Engineer: What is the target, and where is the site?

Analyst: It is fumarase D from Yersiniaceae, or possibly one domain of it. The site is a mostly helical surface that includes a short loop.

Engineer: The target sequence is: MVDEKAANQDDVHAVIGYAVALLLEAERPVHLHEIAALLKHEAEKASNEVFKHNCLNALRLIAEKMN

The starting binder, a nanobody numbered sequentially along its chain, is: QVQLVESGGGLVQAGGSLRLSCAASGRTSSISIMGWFRQAQGKEREFVATIIWVVGLAYYTNSVKGRFTISRDDATNTVYLQMNSLKPEDTAIYYCAALRRGTSLFTDKPEDFDYWGQGTQVTVSS

A model of the two together, with the target as the first chain:
Amino acid sequence: MVDEKAANQDDVHAVIGYAVALLLEAERPVHLHEIAALLKHEAEKASNEVFKHNCLNALRLIAEKMN
Amino acid sequence: QVQLVESGGGLVQAGGSLRLSCAASGRTSSISIMGWFRQAQGKEREFVATIIWVVGLAYYTNSVKGRFTISRDDATNTVYLQMNSLKPEDTAIYYCAALRRGTSLFTDKPEDFDYWGQGTQVTVSS
């Protein structure tokens, strides 16, 4: 769990960064709830397990900061 | 528009290696994801690998994990597919594809991609 999270940290941060870039390109607000909603949507539709895992871990990190 | 040109295909013995290239030209700043698909005789086009351009994250179909590596060169707008430990079942026409920004973080569905190359044949003999 911790080792798995640490081993995927760069990938998780990259997914968050890409989510921010997508919102900026779409000229949408870059708020934590917008990032979380995008990541949740992407995780729900994901067909690739590695990508889904990265999205869920990214979502967890974003959710920890919303409160 | 964006043009994609594949190269590097050919005939190789099982266990061998090939490196495919896909050079993108035109309005390439709009591209968010590039990837490789393949189509064997009589089958539908299937996902092989993608790379998220900005961050360099790569994703693979299960049958090529550990054997194929997708990579990019930002300076030349080129994506590569290094194919090692090739098997006869890897025989197919390999297509490069690109997706424009602003629609999705990831896709492995061919119908989602906006631009396609002409394809390059890879034949792996036993």

What are the outcomes based on?

Analyst: Every verdict on binding comes from rating the interface of a predicted structure, so both structures and outcomes are computed, not measured.

Engineer: The starting design has no reliable pose, so binder Phe106 in CDR3 has no assignable contacts. If we make Phe106→Glu, do we lose predicted affinity?

Analyst: Yes, predicted affinity falls. The variant has no reliable pose either, so contacts cannot explain why. The starting design remains the current lead.

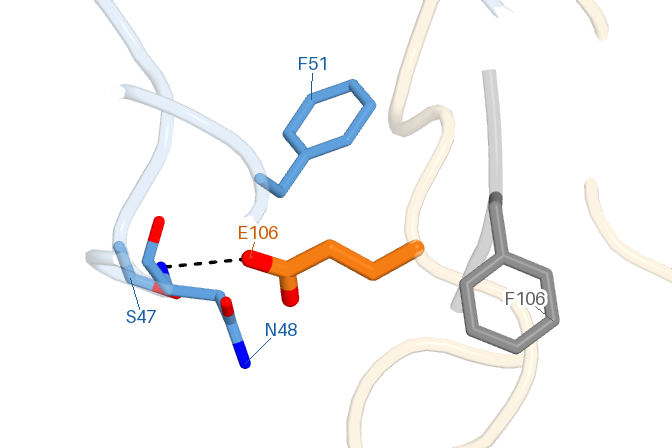
Phe106→Glu near target Ser47, Asn48 and Phe51, with the old binder laid onto the new pose, the old side chain gray, the new one orange and target residues blue. Only one of the repeated predictions is pictured each time, with dashes for its possible hydrogen bonds; the description keeps to bonds found in a majority of the models.

Engineer: Binder Ser104 in CDR3 also has no assignable contacts. Is Ser104→Thr likely to hurt the interaction?

Analyst: No, it should help greatly. A confident pose appears, with Thr104 hydrogen bonding to target Glu42 and Lys45. Threonine keeps the hydroxyl and adds a methyl branch, which may hold that hydroxyl and the loop in position. This becomes the current lead.

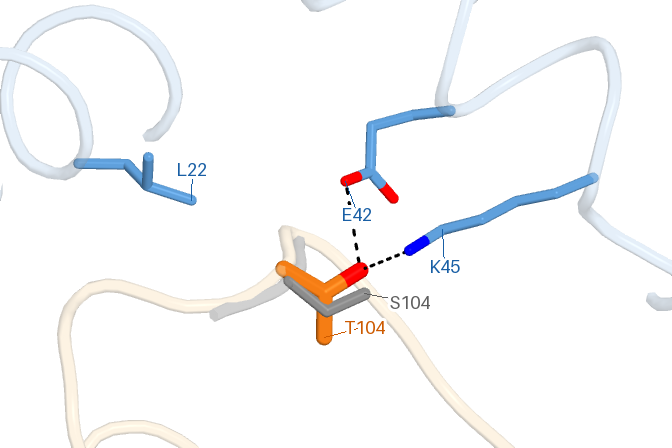
Ser104→Thr with target Leu22, Glu42 and Lys45.

Engineer: Binder Asp108 in CDR3 hydrogen bonds to target Ser47. Does the Asp108→Trp variant lose predicted affinity?

Analyst: Yes, the modelled loss is large, and the pose becomes uncertain. The bulky indole may not fit beside the target's loop, which could matter more than the missing hydrogen bond. Asp108 stays.

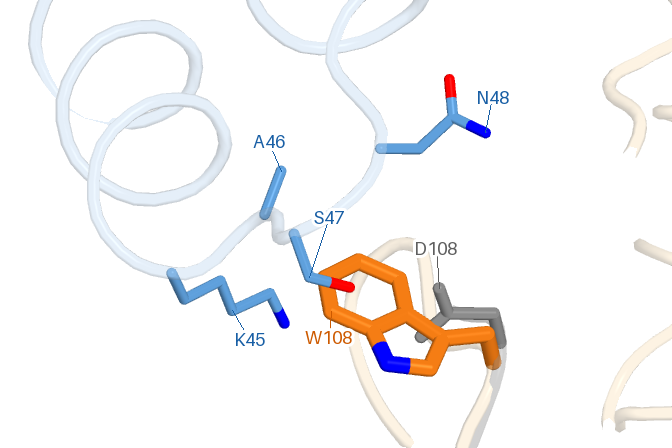
Asp108→Trp laid onto the earlier pose, with target Lys45, Ala46, Ser47 and Asn48.

Engineer: Binder Tyr59 in CDR2 rests against target Asn48, Val50 and Phe51 and hydrogen bonds to Asn54. If we make Tyr59→Thr, do we lose affinity?

Analyst: Yes, predicted affinity falls sharply, and no dependable pose remains. Threonine has a hydroxyl too, but probably lacks both the reach and the broad packing face of tyrosine. We keep Tyr59.

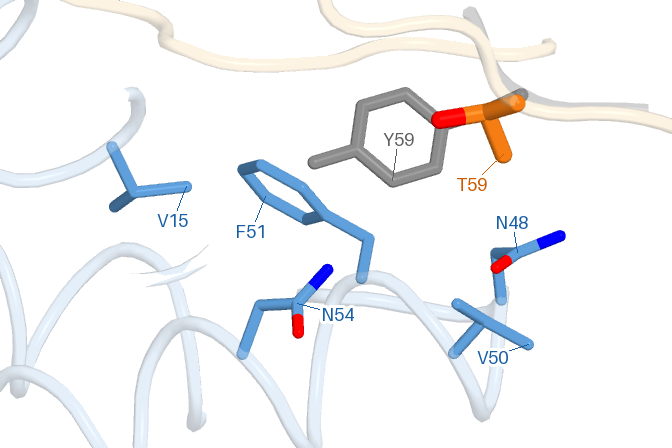
Tyr59→Thr with target Asn48, Val50, Phe51 and Asn54.

Engineer: In the binder's CDR2, Ile52 touches target Tyr18, Leu57 touches target Asp11 and Ala14, and Tyr59 has the contacts just described. Are Ile52→Asn, Leu57→Glu and Tyr59→Ser together likely to hurt?

Analyst: Yes, they likely hurt badly, and the binder can no longer be placed with confidence. All three trade packing surface for polarity, and the glutamate could repel target Asp11. No single swap can be blamed, and none is kept.

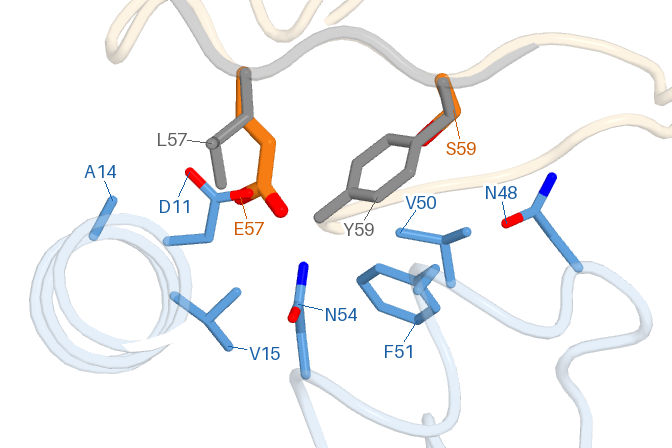
Tyr59→Ser and Leu57→Glu laid onto the earlier pose, with target Asp11, Ala14, Phe51 and Asn54.

Engineer: Binder Leu105 in CDR3 nestles among target Tyr18, Ala19, Leu22, Leu38, Glu42 and Phe51, and has a backbone hydrogen bond to Glu42. Does the Leu105→Tyr variant lose affinity?

Analyst: Yes, it is predicted to lose a great deal, with no credible pose. This largely nonpolar pocket seems shaped for leucine and probably cannot take a longer, rigid ring with a polar tip. Leu105 stays.

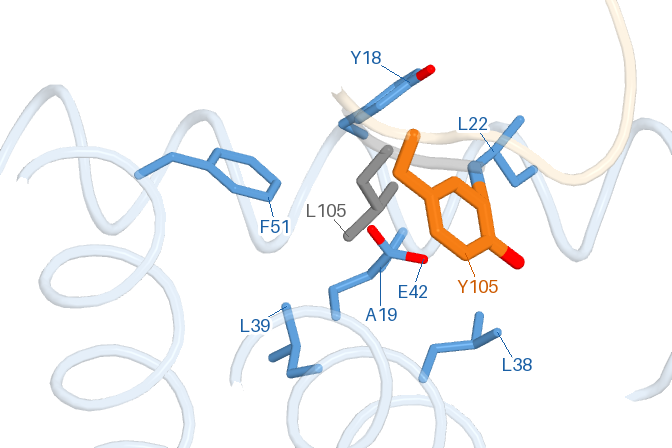
Leu105→Tyr with target Tyr18, Ala19, Leu22, Leu38, Glu42 and Phe51.

Engineer: In the current lead, binder Phe106 lies against target Asn48 and Phe51. If we make Phe106→Tyr, do we lose affinity?

Analyst: No, predicted affinity is about the same. Tyrosine touches the same residues, suggesting that the ring does the work and the hydroxyl adds little. The current lead is unchanged.

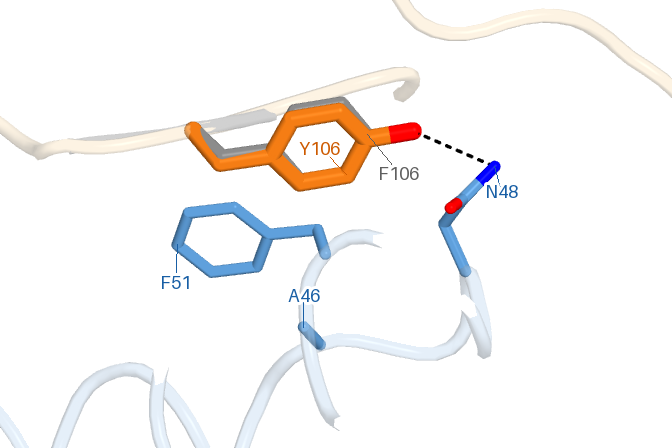
Phe106→Tyr with target Ala46, Asn48 and Phe51.

Engineer: Binder Arg101 in CDR3 leans on target Glu25 and forms a salt bridge with it. Is Arg101→His likely to hurt?

Analyst: Yes, it likely does. Histidine only grazes Glu25. Being shorter and mostly uncharged, it presumably cannot replace the salt bridge, and nothing in this variant compensates. Arg101 stays.

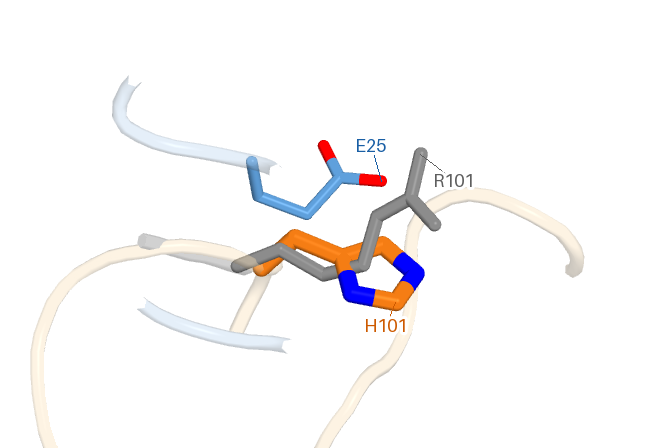
Arg101→His with target Glu25.

Engineer: Binder Arg101 pairs with target Glu25, binder Thr104 bonds to target Glu42 and Lys45, and binder Phe106 meets target Asn48 and Phe51. Does a variant with Arg101→Gly, Thr104→Ser and Phe106→Tyr lose affinity?

Analyst: Yes, the computed loss is large, and the pose is no longer trustworthy. Returning to serine undoes the swap that established the pose, making it a natural suspect, but the arginine is gone too. We keep none of them.

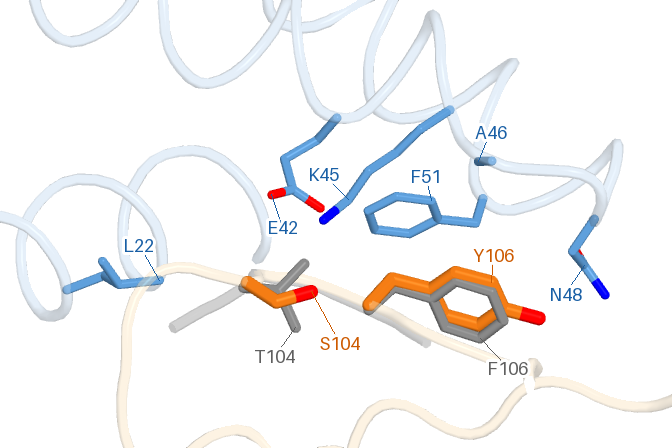
Phe106→Tyr and Thr104→Ser with target Glu42, Lys45, Asn48 and Phe51.

Engineer: Starting from those same contacts, if we make Arg101→Gly, Thr104→Glu and Phe106→Tyr, do we lose affinity?

Analyst: Yes, predicted affinity drops steeply, again without a settled pose. Glutamate might attract target Lys45, but it could repel target Glu42 and cannot donate a hydrogen bond as threonine does. This round does not isolate that effect, and the current lead stands.

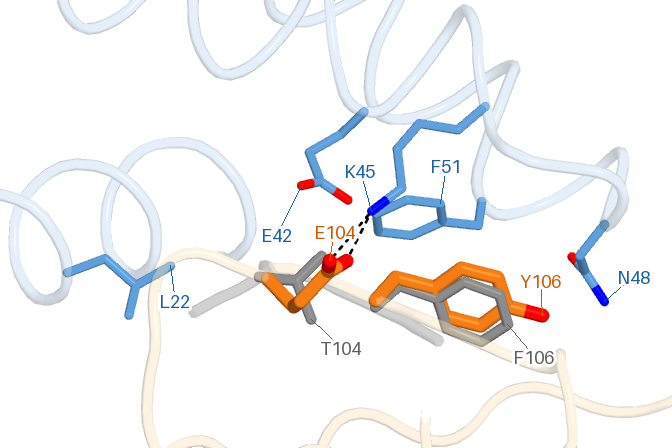
Phe106→Tyr and Thr104→Glu with target Glu42, Lys45, Asn48 and Phe51.

Engineer: Binder Gly102 in CDR3 just brushes target Leu22, Glu25 and Ala26. Is Gly102→Ile likely to hurt?

Analyst: No, it should help. Ile102 packs against target Tyr18, Ala21, Leu22 and Glu25, and gains a backbone hydrogen bond to Glu25. It probably covers nonpolar helix surface that glycine leaves bare. This becomes the current lead, carrying Thr104 and Ile102.

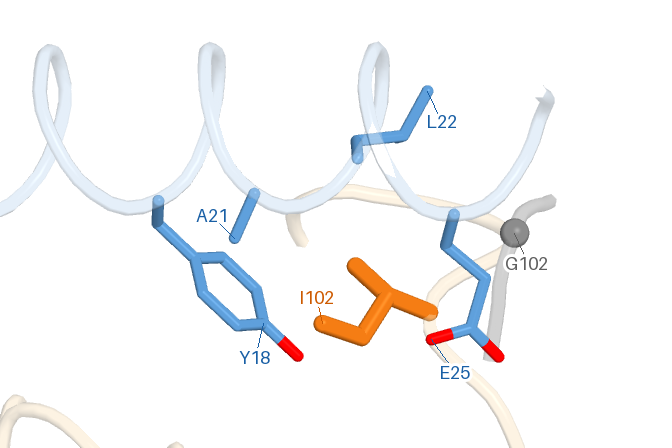
Gly102→Ile with target Tyr18, Ala21, Leu22 and Glu25.

Engineer: Binder Phe106 still contacts target Asn48 and Phe51. In this background, does the Phe106→Tyr variant lose affinity?

Analyst: No, modelled affinity is roughly preserved, and so are those contacts. Either ring appears to serve, and the current lead keeps Phe106.

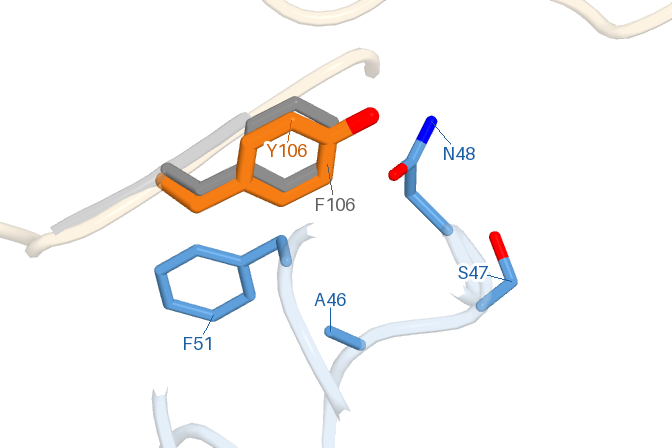
Phe106→Tyr with target Ala46, Ser47, Asn48 and Phe51.

Engineer: Binder Leu105 now sits among target Tyr18, Ala19, Leu22, Glu42 and Phe51. If we make Leu105→Ile, do we lose affinity?

Analyst: Yes, predicted affinity falls a long way, and the pose becomes doubtful. Isoleucine matches leucine in size but branches closer to the backbone. Together with the tyrosine result, this suggests the pocket selects for shape as well as hydrophobicity. Leu105 stays.

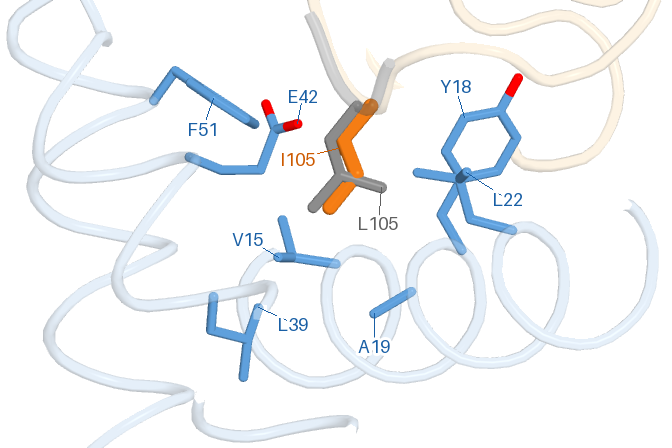
Leu105→Ile with target Tyr18, Ala19, Leu22, Glu42 and Phe51.

Engineer: Binder Leu57 lies against target Asp11 and Ala14. Is Leu57→Arg likely to hurt?

Analyst: Yes, it likely hurts a lot. Arginine makes a salt bridge with Asp11 and still touches Ala14, but hydrogen bonds disappear elsewhere: binder Tyr59 to target Asn54, and the binder Ile102 backbone to target Glu25. Accommodating the long side chain may shift the whole binder. We keep Leu57.

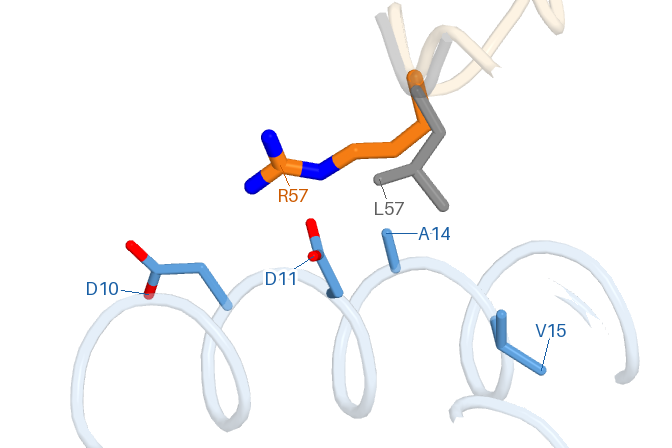
Leu57→Arg with target Asp10, Asp11, Ala14 and Val15.

Engineer: Binder Val54 in CDR2 touches target Tyr18, binder Arg101 now only skims target Glu25, and binder Phe106 meets target Asn48 and Phe51. Does a variant with Val54→Met, Arg101→Gly and Phe106→Tyr lose affinity?

Analyst: No, it gains predicted affinity. Met54 reaches target Ala21 as well as Tyr18, Tyr106 adds target Ala46, and Gly101 hardly meets Glu25. Elsewhere, binder Leu105 regains target Leu38, while binder Asp108 loses its hydrogen bond to target Ser47.

Broader packing may explain the gain, and the arginine may be dispensable now that its salt bridge is already gone. No single swap can take the credit, and all three enter the current lead.

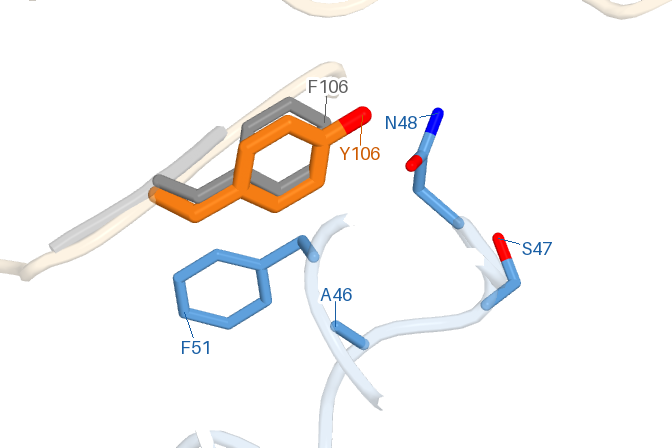
Phe106→Tyr with target Ala46, Ser47, Asn48 and Phe51.

Engineer: Binder Ile102 covers target Tyr18, Ala21, Leu22 and Glu25, binder Thr104 bonds to target Glu42 and Lys45, and binder Leu105 fills its pocket. If we make Ile102→Thr, Thr104→Glu and Leu105→Ile, do we lose affinity?

Analyst: Yes, predicted affinity falls heavily, leaving no convincing pose. The leucine swap is costly alone in an earlier round, and the others plausibly weaken packing and hydrogen bonding, though their shares are unknown. None is kept.

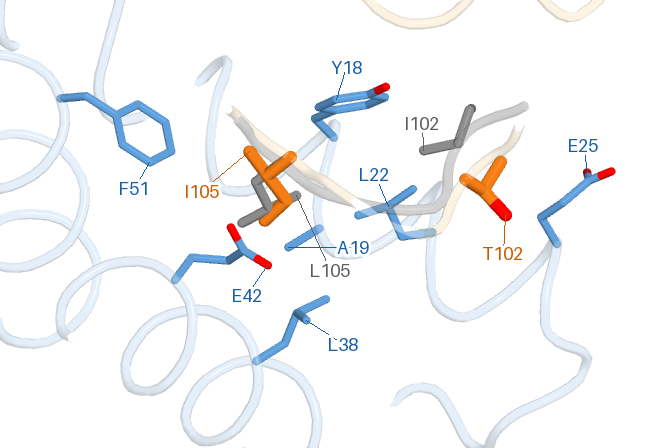
Leu105→Ile and Ile102→Thr with target Tyr18, Leu22, Glu25, Glu42 and Phe51.

Engineer: Which design is best overall?

Analyst: The one carrying Val54→Met, Arg101→Gly, Gly102→Ile, Ser104→Thr and Phe106→Tyr. It has a confident modelled interface and is predicted to bind far better than the start.

Its sequence is: QVQLVESGGGLVQAGGSLRLSCAASGRTSSISIMGWFRQAQGKEREFVATIIWMVGLAYYTNSVKGRFTISRDDATNTVYLQMNSLKPEDTAIYYCAALRGITTLYTDKPEDFDYWGQGTQVTVSS

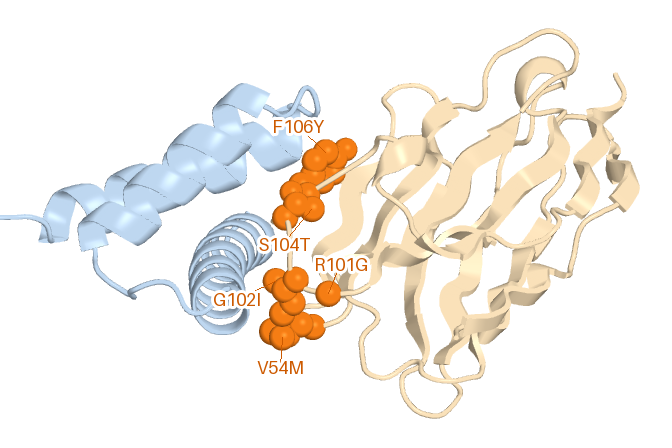
The whole final complex, with the target pale blue, the binder pale orange and side chains that differ from the start as orange spheres.

Engineer: What does this target want from a binder?

Analyst: The predictions favor close nonpolar packing supported by well-placed hydrogen bonds. In the binder's CDR3, that means leucine at 105 in the pocket around target Tyr18, Leu22 and Phe51, threonine at 104 bonding to target Glu42 and Lys45, isoleucine at 102 along the helix, and either phenylalanine or tyrosine at 106.

In CDR2, they favor tyrosine at 59, spanning target Phe51 and Asn54. Nonpolar Ile52, Met54, Val55 and Leu57 line the target helix from Asp11 to Ala21, though only Leu57 among these is tested alone. The binder's framework Tyr60 adds a backbone hydrogen bond to target Asn48.

The predictions argue against reshaping binder Leu105, shortening Tyr59, replacing Thr104 or putting tryptophan at 108. They also discourage charge at 57, where even a new salt bridge comes with weaker modelled binding.